Side-chain edits in a minibinder for a diphosphokinase

The target was 2-amino-4-hydroxy-6-hydroxymethyldihydropteridine diphosphokinase from Paenibacillaceae.

Target sequence: MLEAYVALGANLGERESSLTEAIRRLQADSELEVYRISAVYETAPVGYTDQPSFLNMAVSLGTELDPVTLLRRLLAIEQEMGRVRDIRWGPRNIDLDLLVFGEVSMETPELILPHPRMGQRAFVLVPLKEIWSQDISFPWETELSAFTWEEEGIKRFAEWDGQGLRKEE

Starting binder sequence: MKLEFETPQELYEALQSEEYQNLTAEELEELIEQLEEFREYFEDYRDAAYSGSGNITEEEYEAYVRMKYQKWYIYDGLEELEERLNQ

The predicted pose of the binder on its target:
Amino acid sequence: MLEAYVALGANLGERESSLTEAIRRLQADSELEVYRISAVYETAPVGYTDQPSFLNMAVSLGTELDPVTLLRRLLAIEQEMGRVRDIRWGPRNIDLDLLVFGEVSMETPELILPHPRMGQRAFVLVPLKEIWSQDISFPWETELSAFTWEEEGIKRFAEWDGQGLRKEE
Amino acid sequence: MKLEFETPQELYEALQSEEYQNLTAEELEELIEQLEEFREYFEDYRDAAYSGSGNITEEEYEAYVRMKYQKWYIYDGLEELEERLNQ
Repeated sequence: MLEAYVALGANLGERESSLTEAIRRLQADSELEVYRISAVYETAPVGYTDQPSFLNMAVSLGTELDPVTLLRRLLAIEQEMGRVRDIRWGPRNIDLDLLVFGEVSMETPELILPHPRMGQRAFVLVPLKEIWSQDISFPWETELSAFTWEEEGIKRFAEWDGQGLRKEE
Repeated sequence: MKLEFETPQELYEALQSEEYQNLTAEELEELIEQLEEFREYFEDYRDAAYSGSGNITEEEYEAYVRMKYQKWYIYDGLEELEERLNQ
């Protein structure tokens, strides 16, 4: 069984509900075991958009699936959640990005591991570091140390308490 | 100097080159607009993919995963361009 790391992001509709539902779907998958769930971080929107800020978090999973099969399961969750339309709460879109799969290094049209852009975004590295294995040094420590939270517009928003998300004060 | 790109990645990689280090505010704004157009295109594509029969073809799947990687370059590009515009 190998350990995989997945980034979750939501910026539309009920963002907390989308993150919670994605975690529940991962927990319900018989081929996956959810190990650790990071706190949720809020980041400022980028560009000229008036869209809500992003909520970002990371999870670690145990699995015997190969990386491409895991990717397809993550995308199936995105698609299933994206088909749910709720007039009251809006769209339930979710982004699930496979960041790391054990020590696998690969580059194909379908999947690049480790994720080629993960080292460029504090909203990925901050939650990832929180759940990274303590027995292994964090490979992106240099990149993480170069960020300032004020410049990135990142703040801790909520944490998983075993049942759901609880907002920070 | 080229100011139109076929993908967000191409645009972002151009921004890293010396040729693109001294862009005018108008050029920066044009590149920002281009990335926003890419973002709108990806959101429209995602909405169409989700509204289908629930089973996508292999070609549609491959196109979608490729688009997901381009989205990260959109965010990186927008952040950098906005920073330059505000300097």

All structures and binding outcomes described here were computed from models of the complex, not measured.

1. The first mutant was R46E/E58Q/E82Q. In binder helix 2, R46 lay against target N93 and paired with D95; in helix 3, E58 paired with target R72, and E82 hydrogen-bonded to the target's G47 backbone. It ranked worse than the start. E46 turned to target R83 and R92, Q58 disengaged, and Q82 kept its bond. The new salt bridges apparently did not make up for those lost.

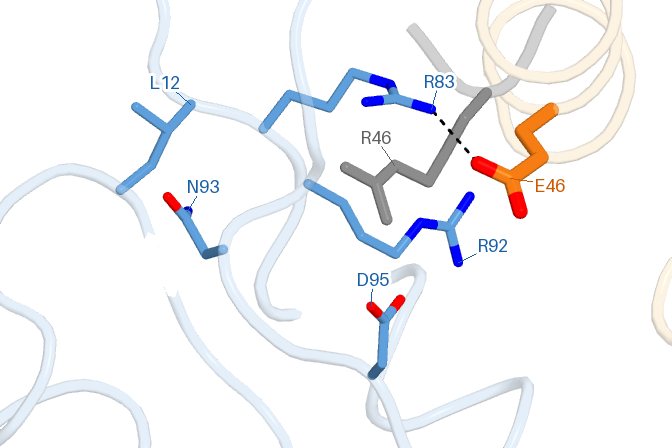
R46E near target R83, R92, N93 and D95, with the old side chain gray, the new one orange and target residues blue. In every panel, a dashed line is a polar contact in that particular model; the text counts only contacts that most of the models share.

2. Y50R/Y61E/K68Q replaced Y50 in helix 2, which covered target E78, Q79 and G82, and two helix 3 residues: Y61, touching target R72, L75 and E110, and K68, touching L75 and pairing with E78 and D97. The mutant ranked far worse and could not be placed reliably. Removing two rings and a charge-matched lysine plausibly stripped too much from one patch.

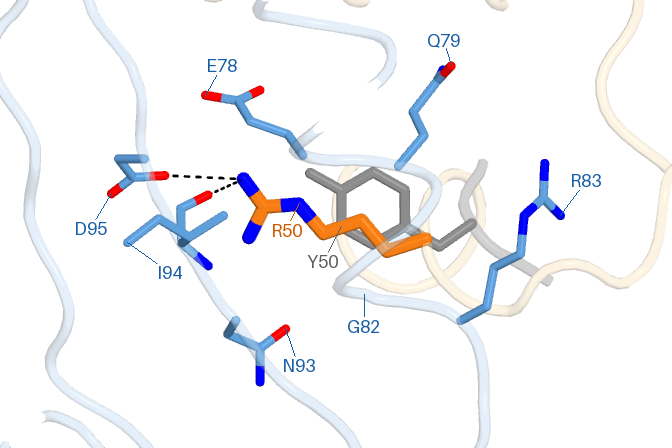
Y50R near target E78, Q79 and G82.

3. N55D/W72Y changed a loop residue without lasting target contact and the helix 3 tryptophan nestled among target D97, H115, R117, M118, R121 and V124. This ranked worse. Y72 hydrogen-bonded to D97 and reached F123 but lost M118, while binder Y12 let go of target R117. The smaller ring probably filled the pocket less well, although N55D may have contributed.

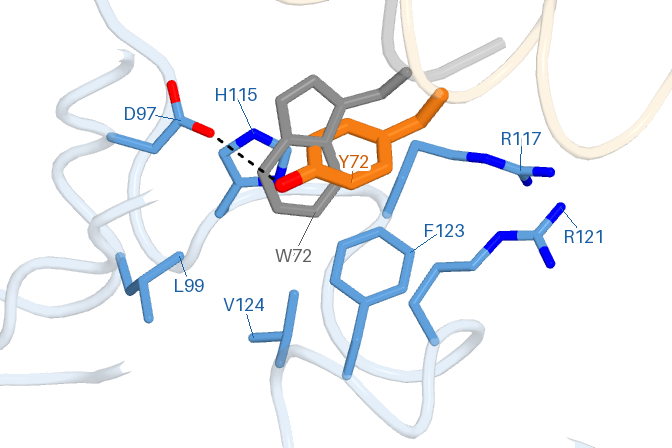
W72Y among target D97, H115, R117, R121, F123 and V124.

4. Y50K/L85V removed the ring over target E78, Q79 and G82 and shortened a helix 3 leucine that grazed target Y48. A worse ranking followed. K50 bonded to target D95 and the I94 backbone but left G82, V85 had no partner, and binder E36 and R39 lost their bonds to the target backbone. A flexible cation may be a poor substitute for a flat ring here.

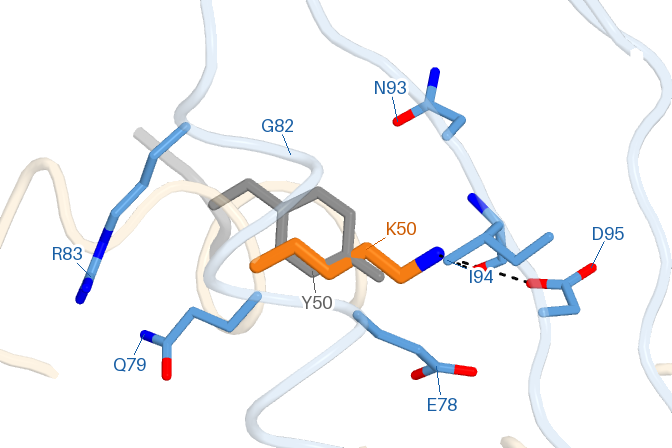
Y50K near target E78, Q79, G82, I94 and D95.

5. Y61I/V65A/E82Q lay entirely in helix 3. Y61 had touched target R72 and L75 and hydrogen-bonded to E110, V65 had rested against E110, and E82 had bonded to the G47 backbone. The mutant ranked better and became the current lead. I61 retained only R72, A65 still met E110, and Q82 was barely engaged, while binder G52 and E62 gained bonds to target R83 and R72, respectively. Smaller side chains may have let the helix settle differently, but no edit was isolated.

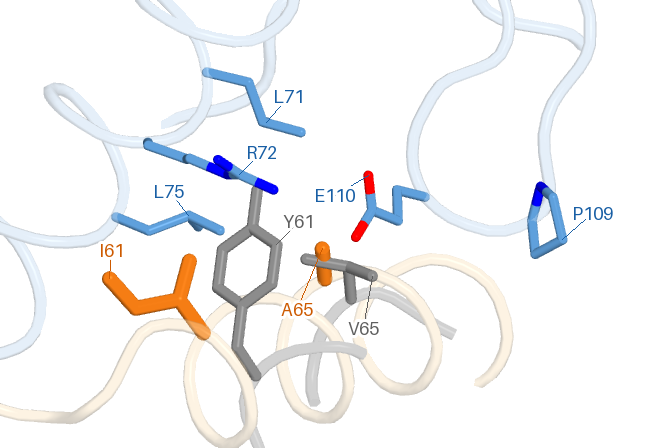
Y61I and V65A near target R72, L75 and E110.

6. In Y50H/I56V, the old tyrosine touched target E78, Q79, G82 and R83, and the loop isoleucine leaned on Q79. The ranking was essentially unchanged, so the current lead stayed. H50 kept Q79 and G82, and V56 kept Q79. Since mutants with arginine or lysine at 50 had fared worse, a ring seemed to suit this surface.

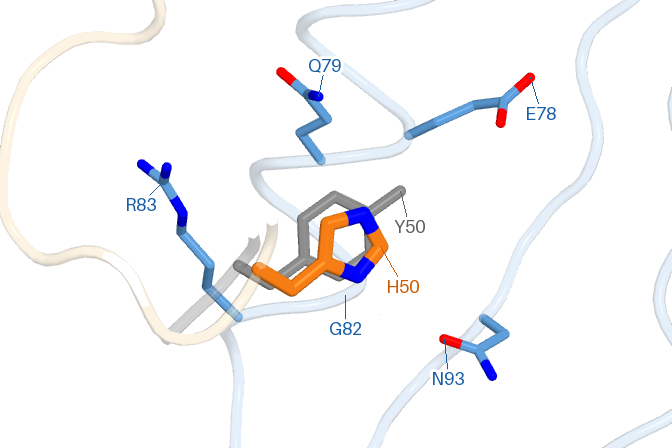
Y50H near target E78, Q79, G82 and R83.

7. A65D/Q82N altered the helix 3 alanine against target E110 and the glutamine that skimmed target G47 and Y48. It ranked far worse than the current lead, with no dependable binding geometry. Repulsion between the new aspartate and E110 was the likeliest cause, though Q82N was not tested separately.

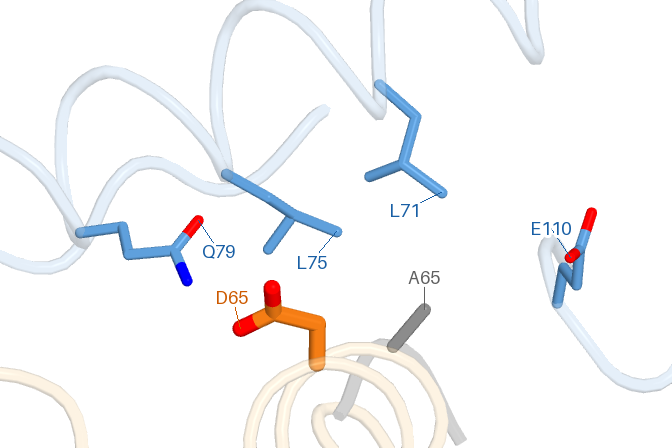
A65D near target L71, L75 and E110.

8. E29A/G52D/Y69G changed E29 in helix 2, which brushed target Y48; loop residue G52, whose backbone bonded to target R83; and Y69 in helix 3, which lay across target L111, I112, H115 and P116 and bonded to the I112 backbone. The result ranked far worse. D52 preserved its backbone bond, but A29 and G69 made no lasting contact. Losing the tyrosine probably mattered most, and glycine also tends to destabilize helices.

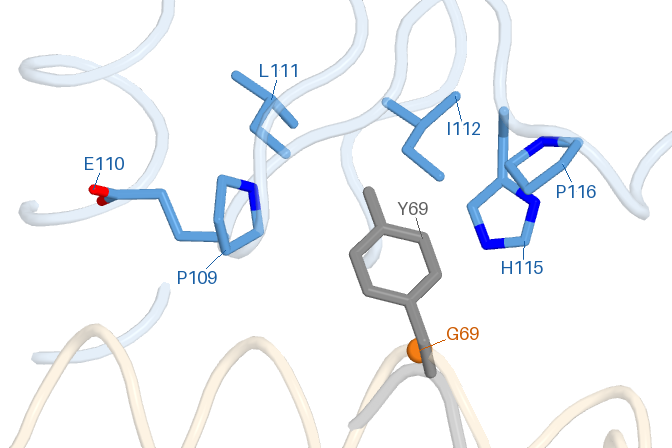
Y69G beside target L111, I112, H115 and P116.

9. E36D/W72Y shortened the helix 2 glutamate bonded to the target's Y48 backbone and replaced the pocket tryptophan, which in the current lead also hydrogen-bonded to target D97 and R121. This mutant ranked far worse. D36 scarcely reached Y48, and Y72 kept the D97 bond but lost target M118 and V124. Both W72Y mutants thus suggested a need for the larger ring, here perhaps compounded by aspartate's short reach.

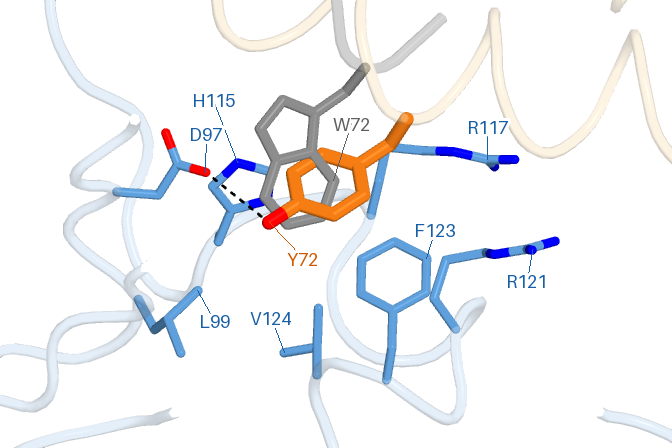
W72Y among target D97, H115, R117, R121 and V124.

10. I56R was a single edit to the loop residue resting on target Q79. It ranked better and took over as the current lead. The arginine still lay against Q79 and added a hydrogen bond to it. Its longer side chain may have met the glutamine more closely.

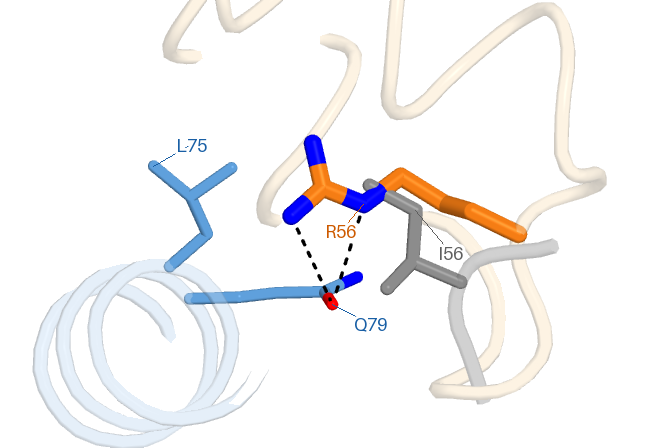
I56R near target L75 and Q79.

11. R56L/Y64L replaced that arginine, bonded to target Q79, and a helix 3 tyrosine that touched target L75 and hydrogen-bonded to E78. Ranking better, it became the current lead. L56 kept nonpolar contact with Q79, and L64 only grazed L75. Binder Y50 now bonded to target E78, while binder K68 and W72 gained contact with target D97 and M118, respectively. Neither lost hydrogen bond was therefore essential, and removing bulk at 64 may have let neighbours fit better.

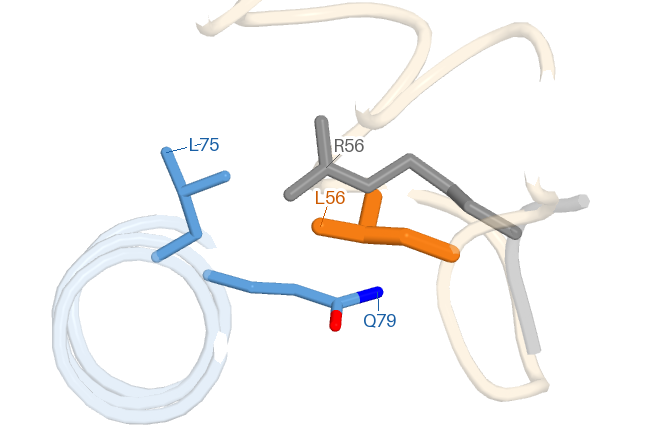
R56L near target L75 and Q79.

12. Y12R/Y69I/D76A changed Y12 in helix 1, which bonded to and lay against target R117, and two helix 3 residues: Y69, spanning target L111, I112, H115 and P116, and D76, paired with target R117 and R121. The mutant ranked worse. R12 merely brushed target Q120, and A76 had no partner. I69 touched E110, L111 and I112 but lost H115, P116 and the I112 backbone bond. Trading an acid and a ring for alanine and a cation probably suited this basic patch poorly.

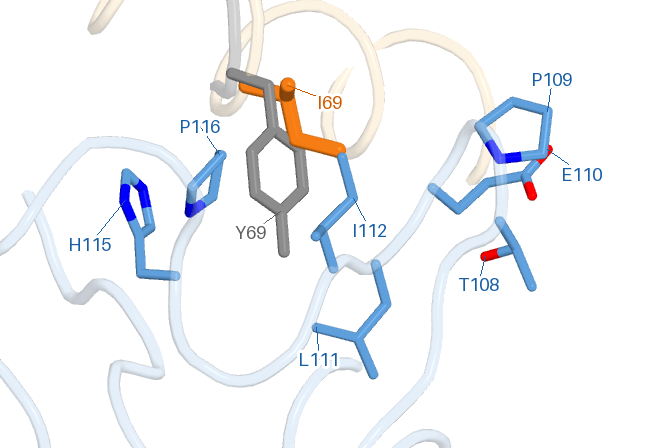
Y69I near target E110, L111, I112, H115 and P116.

13. K71R exchanged the helix 3 lysine that formed a salt bridge with target D95. It ranked level with the current lead and was not kept. R71 made only marginal contact with D95, suggesting that a tight pairing there was dispensable.

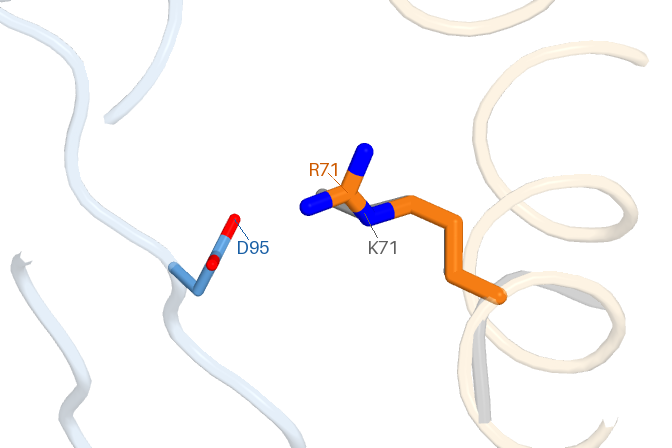
K71R beside target D95.

14. T57S trimmed a loop threonine that had no persistent target partner. The ranking hardly moved, and the current lead stood. Serine likewise stayed clear of the target, so the lost methyl group probably mattered little.

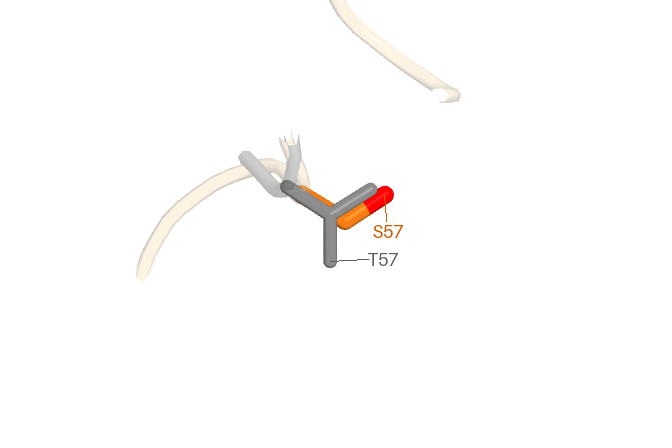
T57S, with no target residue close enough to be drawn.

15. F38E/K71R combined an edit at a helix 2 phenylalanine without lasting target contact and the replacement of the lysine paired with target D95. It ranked about the same as the current lead and was not retained. E38 remained unengaged, while R71 this time held the salt bridge. Either basic residue appeared acceptable at 71.

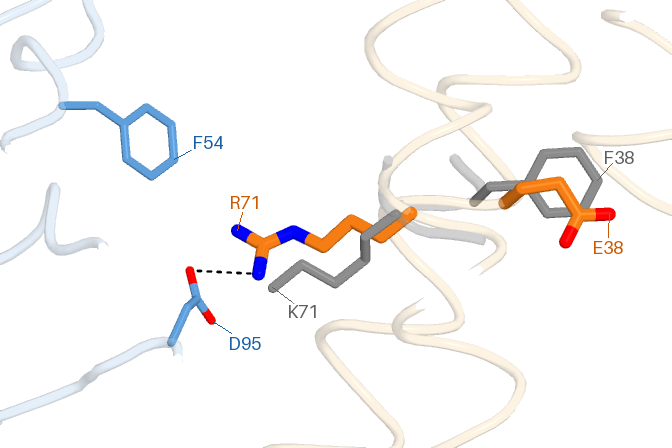
K71R and F38E, with target F54 and D95.

The best design overall was mutant 11, carrying I56L/Y61I/Y64L/V65A/E82Q relative to the start. It ranked far better than the starting binder, and its interface was predicted with confidence.

Final binder sequence: MKLEFETPQELYEALQSEEYQNLTAEELEELIEQLEEFREYFEDYRDAAYSGSGNLTEEEIEALARMKYQKWYIYDGLEELQERLNQ

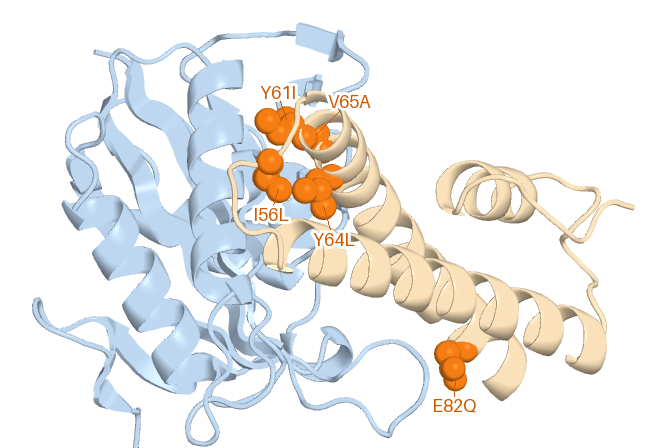
The final complex, with the target pale blue, the binder pale orange and side chains that differ from the start as orange spheres.

The predictions favored an interface centered on binder helix 3, with tryptophan at 72 in the pocket of target D97, L99, H115, R117, M118 and V124, and tyrosine at 69 across target L111, I112, H115 and P116. They also favored matched charges: binder K68 with target E78 and D97, binder R46 and a basic residue at 71 with target D95, binder E58 with target R72, and binder D76 and E79 toward target R117 and R121, with binder Y12 against R117.

Around target R72, L75, Q79 and E110, the preferred binder had a ring at 50, leucine or arginine at 56, aliphatic residues at 61 and 64, and alanine at 65. The models argued against an acid at 65, a cation at 50, smaller residues at 69 or 72, and removal of charge partners. Because most edits were tested in combination, these preferences remain inferences about predicted binding.